# Side-chain swaps in a minibinder against a viral ankyrin repeat protein

Target, an ankyrin repeat domain protein from an unclassified virus: MSAVQAIDAKKPLTTWDCTLAAEKGDLDQLRRLIDQGCPHNESASCQAAWRGDLATLQYLQAQGCAWTESTSAFAVAGNHFEALKWLVSQGCPIGMTTLNEVMAQNNTEMTLWVRNRIRSALQ

Starting minibinder, 64 residues: SYEEAEERIFEALREIAEAIHELLDRIGPLLSRRAGRRLVKIYIAAMLSLYRIYGIMKRREAAQ

Here is the predicted structure of the unmutated complex.
């Protein structure tokens, strides 16, 4: 084993490896990482949501990654209305963080939809 | 041009995210579970703020 290979072999996988793969839109790399036991958390889902990357979101859901309200907020930040609707249909929380984000984006259609969804949840 | 400046800002944001990921790789194993969860939330909030600025800039360009 070369000295270079020995140096590379010492780095453990962390949640940031999966998050970076999701941020780059590299689902093949994300699959390889998770197959190797790479841990993951909601930050990977947030990055996939910002890209509007439904394939990666669906994969992460199948791997048991829970959504948080931040996940829906990132879909809003990326201006991905279809990804937002899909996430909410799958149980992703929506609340004040997501509302604040959609109002900051000045996107009227998305704002109305988010407000109506929050209003319905309060009933 | 404004479009060239926007592309440079996009690339800079990606470079910043990669640098943050590398740093967190180094210190992540040293953190308690509580500290690690706090760091993830800080990262998420920071990235959301950066992406909001990015979106505002794209809309300003589109309005011209």
């Amino acid at each position: 084993m070369s000295a270079v290979q020995a140096i590379d072999a010492k780095k453990p996988l962390t949640t940031w490896d999966c998050t970076l793969a999701a941020e780059k839109g590299d689902l093949d790399q994300l699959r390889r990482l998770i197959d190797q036991g790479c841990p993951h958390n909601e930050s990977a889902s947030c990055q996939a949501a910002w890209r509007g990357d439904l394939a990666t979101l669906q994969y992460l859901q199948a791997q048991g990654c829970a959504w948080t309200e931040s996940t829906s907020a990132f879909a809003v930040a990326g201006n991905h209305f279809e990804a937002l609707k899909w996430l909410v249909s799958q149980g992703c929380p929506i609340g004040m963080t997501t509302l604040n984000e959609v109002m900051a984006q000045n996107n009227t259609e998305m704002t109305l939809w988010v407000r109506n969804r929050i209003r319905s949840a309060l009933q | 041009s404004y479009e060239e400046a926007e592309e440079r800002i996009f690339e800079a944001l990606r470079e910043i995210a990669e640098a943050i990921h590398e740093l967190l790789d180094r210190i992540g194993p040293l953190l308690s579970r509580r500290a690690g969860r706090r760091l993830v939330k800080i990262y998420i909030a920071a990235m959301l703020s950066l992406y909001r600025i990015y979106g505002i800039m794209k809309r300003r360009e589109a309005a011209q």

The site lay mostly on the target's helices, where aromatic W16, W50 and F74 sat among polar and acidic residues such as E23, E42, Q47 and E101. The binder's first helix ran along the target's N-terminal region, and its second reached from target W16 across to Q105. All structures and outcomes here were computed, and none was checked by experiment.

Each design was made from, and compared with, the best one so far, called the incumbent. Swaps always refer to binder residues.

## F10R

F10, on the binder's first helix, had no steady contact with the target. With arginine in its place, the design ranked higher and became the incumbent. R10 only grazed target W50, while target W16 gained contact with binder E18 and lost it with binder L24 and V40. These contacts did not clearly explain the gain, though a polar side chain may have suited this peripheral position.

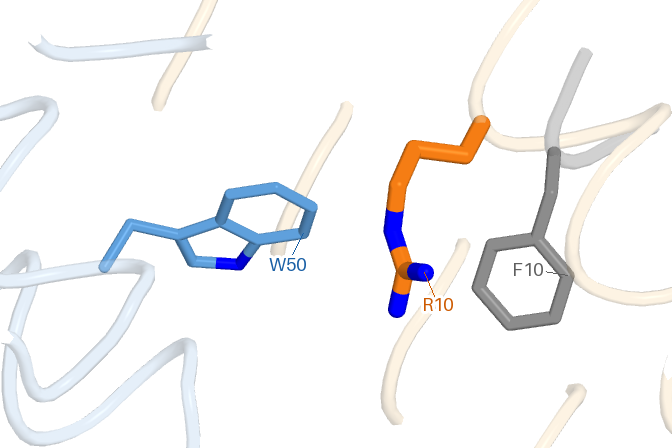
F10R beside target W50, with the old side chain in gray, the new one in orange and the target in blue. Only one of the repeated predictions is pictured each time, with dashes for its possible hydrogen bonds; some don't hold up in repeat predictions, and the text doesn't count them.

## L48F+R59D

On the second helix, L48 rested against target A73, F74 and E101, and R59 hydrogen-bonded to target Q105. The double swap scored far below the incumbent. No reliable binding arrangement emerged. Phenylalanine may have been too bulky, or aspartate too short to reach Q105, but their effects could not be separated.

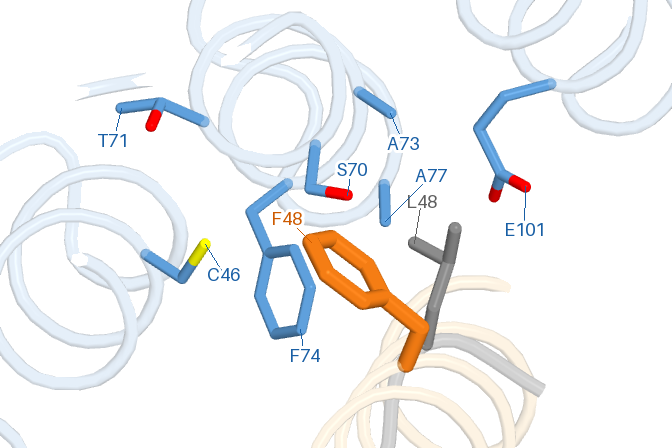
L48F overlaid on the earlier pose, near target A73, F74, A77 and E101.

## D25N+V40Y

D25 on the first helix hydrogen-bonded to target T14, and V40 on the second brushed target N41 and E42. This design was predicted to bind more weakly. N25 kept the hydrogen bond, and Y40 lay against target W16, E42 and S43, but binder R14 lost its salt bridge to target E23 and binder Y43 lost contact with target S43. Accommodating the new contacts may have disturbed more useful ones.

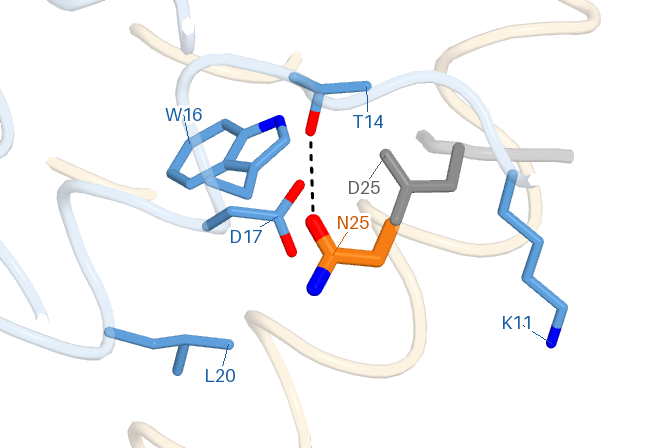
D25N among target K11, T14, W16 and D17.

## M47Y

M47, midway along the second helix, lay against target F74. Tyrosine here ranked far lower. The binder could not be placed with confidence, perhaps because a rigid ring did not fit where flexible methionine had.

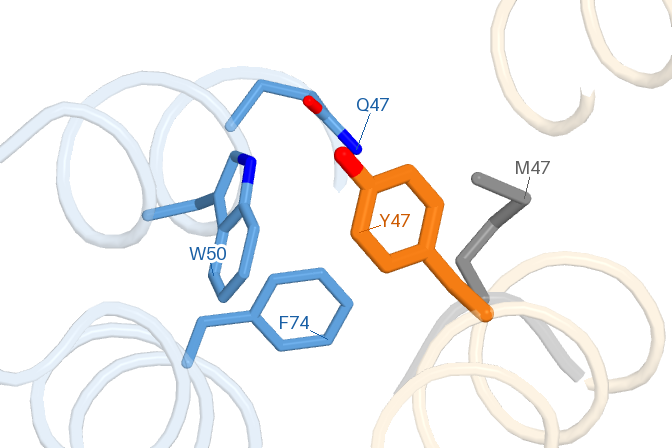
M47Y with target Q47, W50 and F74.

## L48R+Y51L

Both binder residues touched target F74. L48 also met target A73 and E101, while Y51 leaned on target W50 and hydrogen-bonded to target Q47. Predicted binding was far weaker after the swaps, and the pose was uncertain. Arginine would have brought charge to a largely nonpolar patch, and leucine lacked tyrosine's ring and hydroxyl; either could have been responsible.

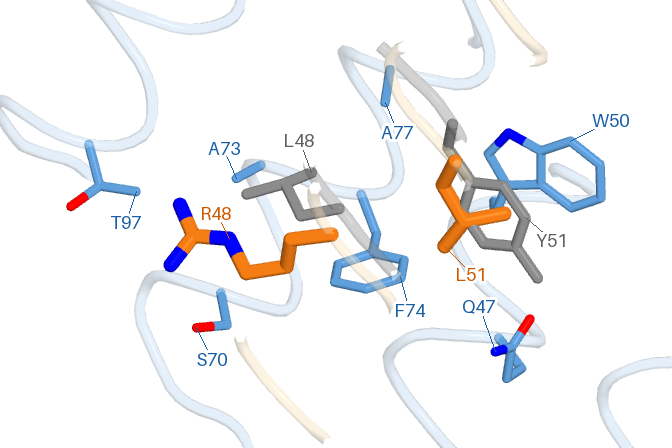
L48R+Y51L overlaid on the earlier pose, near target Q47, W50, A73 and F74.

## L48I+Y54R

L48 sat against target A73, F74 and E101, and Y54, farther along the second helix, against target W50. The design ranked far below the incumbent, with no dependable pose to inspect. Isoleucine, which branches nearer the backbone, may have fitted poorly, or the aromatic contact with W50 may have been missed.

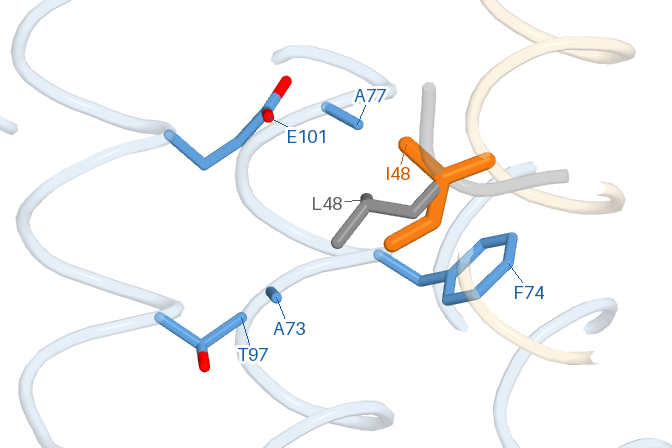
L48I near target A73, F74, A77 and E101.

## A17M+G55Y

A17 on the first helix touched target W16, whereas G55 on the second had no steady partner. Enlarging both gave a design that scored below the incumbent. Y55 reached target N79 and Q105, but M17 held no lasting contact. Losing alanine's close fit against W16 may have outweighed anything the tyrosine added.

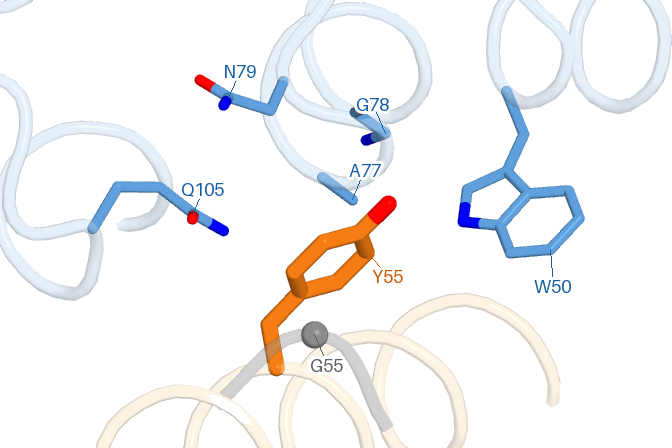
G55Y with target W50, N79 and Q105.

## H21S+K41D

In the incumbent, H21 on the first helix rested on target W16, and K41 on the second lightly touched target E42. The new design was predicted to bind far more tightly, and both swaps were carried forward. S21 hydrogen-bonded to target E23, binder A17 also met E23, and binder L13 reached target W50, although binder R14 lost its salt bridge. D41 sat near the like charge of target E42, hardly an obvious benefit. The smaller serine may have let the first helix settle better, but neither swap was tested alone.

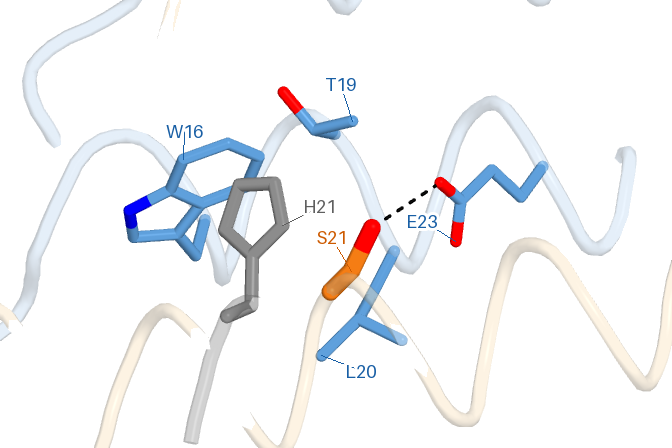
H21S among target W16, T19, L20 and E23.

## R52N

R52 on the second helix formed a salt bridge with target E101 and touched target A104. The asparagine design ranked lower. N52 still met E101, but the charge pairing and the reach to A104 were gone, which probably accounted for the drop.

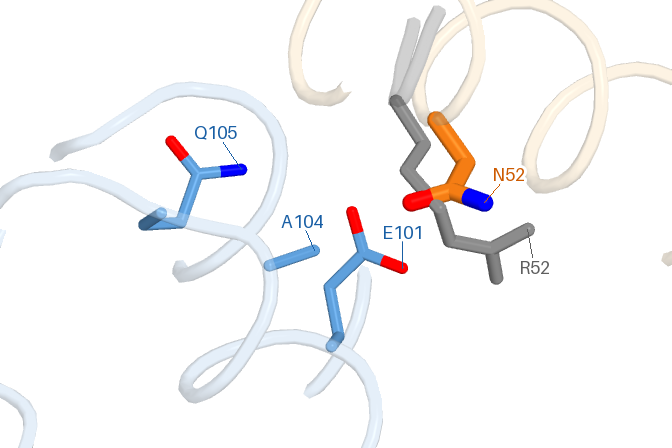
R52N with target E101, A104 and Q105.

## S21Q

Binder S21, hydrogen-bonded to target E23, was replaced by the longer glutamine. The result scored far below the incumbent. Q21 lay on target W16 instead, and the contacts of binder L13 with target W50 and binder A17 with target E23 disappeared. Glutamine thus resembled the earlier histidine, supporting the inference that this position needed a small side chain.

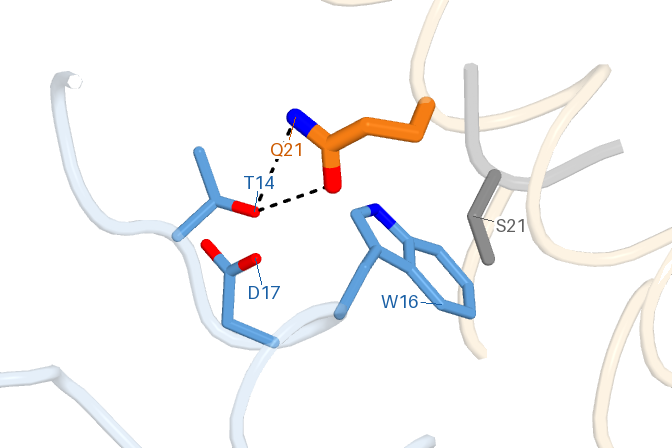
S21Q near target T14, W16 and D17, with the old binder overlaid on the new pose.

## E4K+S21Q

Here the same swap of the serine facing target E23 was paired with a charge reversal at E4, which had no steady target contact. This design ranked far lower. K4 found no partner, and although Q21 hydrogen-bonded to target T14 and D17, the same first-helix contacts were lost. The new hydrogen bonds apparently did not make up for glutamine's size.

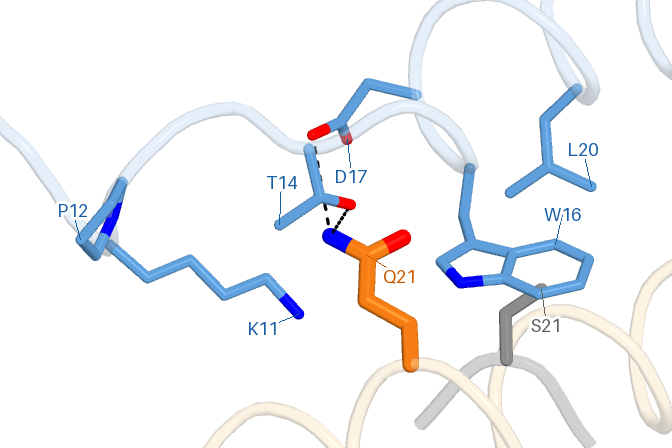
S21Q near target T14, W16, D17 and L20, with the old binder overlaid on the new pose.

## R14E+E18D

On the first helix, R14 lay near the like charge of target R51, and E18 touched target L20 and K24 and shared a backbone hydrogen bond with target E23. The pair of swaps was predicted to bind far more weakly. E14 did gain a salt bridge to R51, but D18 brought its charge close to E23, and binder L13 lost target W50. Extra negative charge near an acidic patch may have cost more than the bridge returned.

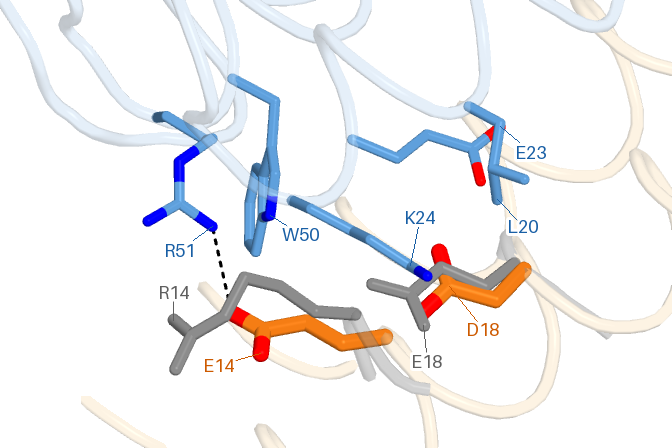
R14E+E18D with target L20, E23, K24 and R51.

## E6F

E6, near the start of the first helix, made no steady target contact. The phenylalanine design scored above the incumbent and replaced it. The pose shifted, with F6 settling on target W50 as binder L13 left it. Binder R10 gained a salt bridge to target E23, and binder R14 met target L20 and no longer sat close to target R51. Both aromatic packing and better charge pairing plausibly contributed.

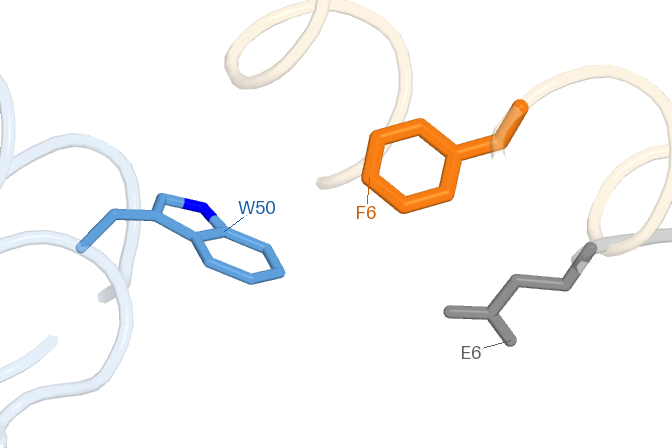
E6F beside target W50, with the old binder overlaid on the new pose.

## Y51E

Binder Y51 nestled among target Q47, W50 and F74, hydrogen-bonding to Q47. Glutamate in its place ranked far lower. E51 touched and hydrogen-bonded to W50 but lost the other partners, and the bridge from binder R10 to target E23 broke. A charged side chain seemed a poor substitute for a ring in this aromatic patch.

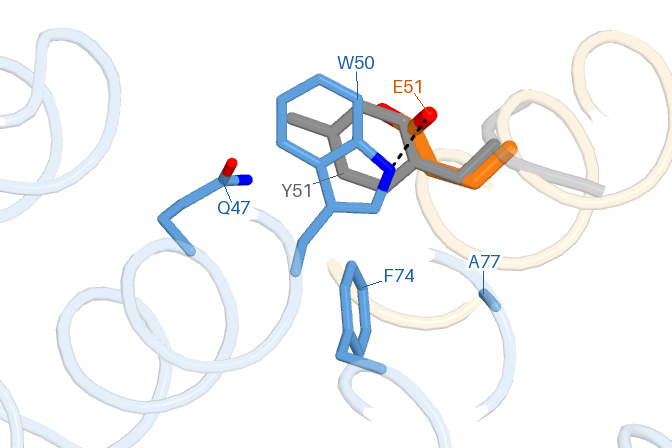
Y51E among target Q47, W50, F74 and A77.

## M47Q

Binder M47, against target F74, was swapped for glutamine, similar in length but polar. Predicted binding weakened. The glutamine still touched F74, while binder Y43 lost its hydrogen bond to target Q47. Taken with the tyrosine result, this suggested a position suited to a side chain both flexible and nonpolar.

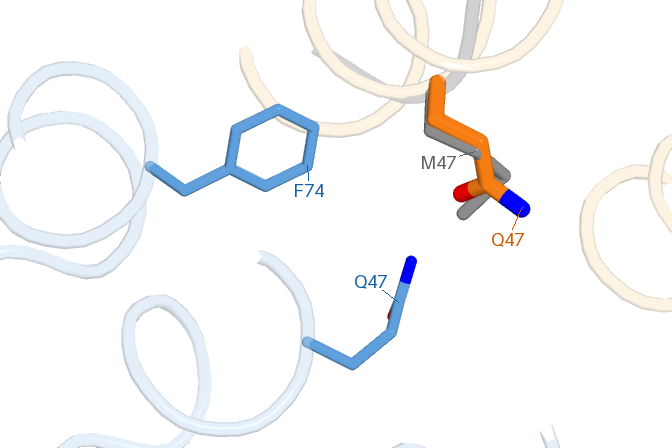
Binder swap M47Q beside target Q47 and F74.

## A17G

This swap removed the methyl group with which binder A17 touched target W16. The design scored below the incumbent. G17 made only glancing contact, and binder S21 lost the hydrogen bond it had by then formed with W16. Poorer packing and glycine's low helix propensity were both plausible causes; methionine had also failed to keep this contact.

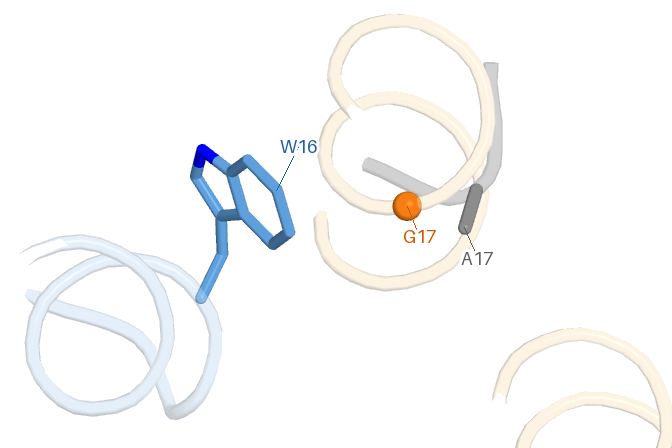
A17G beside target W16.

## E6F+F10R+H21S+K41D

The best design carried these swaps, ranked far higher than the start and had a confidently predicted interface.

Its sequence: SYEEAFERIREALREIAEAISELLDRIGPLLSRRAGRRLVDIYIAAMLSLYRIYGIMKRREAAQ

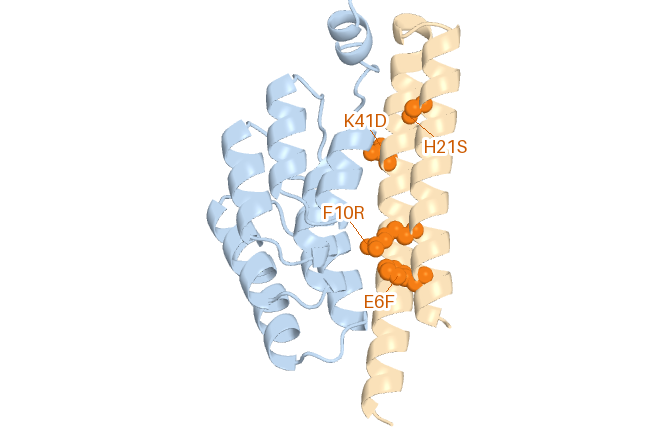
The final complex, with the target in pale blue, the binder in pale orange and the side chains changed from the start as orange spheres.

## What the predictions favored

The predictions favored keeping the second helix's core: flexible, nonpolar M47 on target F74, aromatic Y51 among target Q47, W50 and F74, and positive R52 at target E101. Binder L48, Y54 and R59 also belonged to this face, but were changed only in pairs, so their individual importance remained uncertain. Binder Y43 and I44 completed it and were never swapped.

On the first helix, the preferred pattern was an aromatic residue at position 6 for target W50, arginines at 10 and 14 for target E23, and small residues beside target W16, namely alanine at 17 and serine at 21. Aspartate at binder position 41 was at least tolerated alongside that serine.

The single swaps argued against glycine at 17, glutamine at 21, a ring or amide at 47, an acid at 51 and loss of the charge at 52. The paired swaps counseled caution in reshaping L48 or adding negative charge near target E23, and showed that a new hydrogen bond or salt bridge did not ensure tighter predicted binding.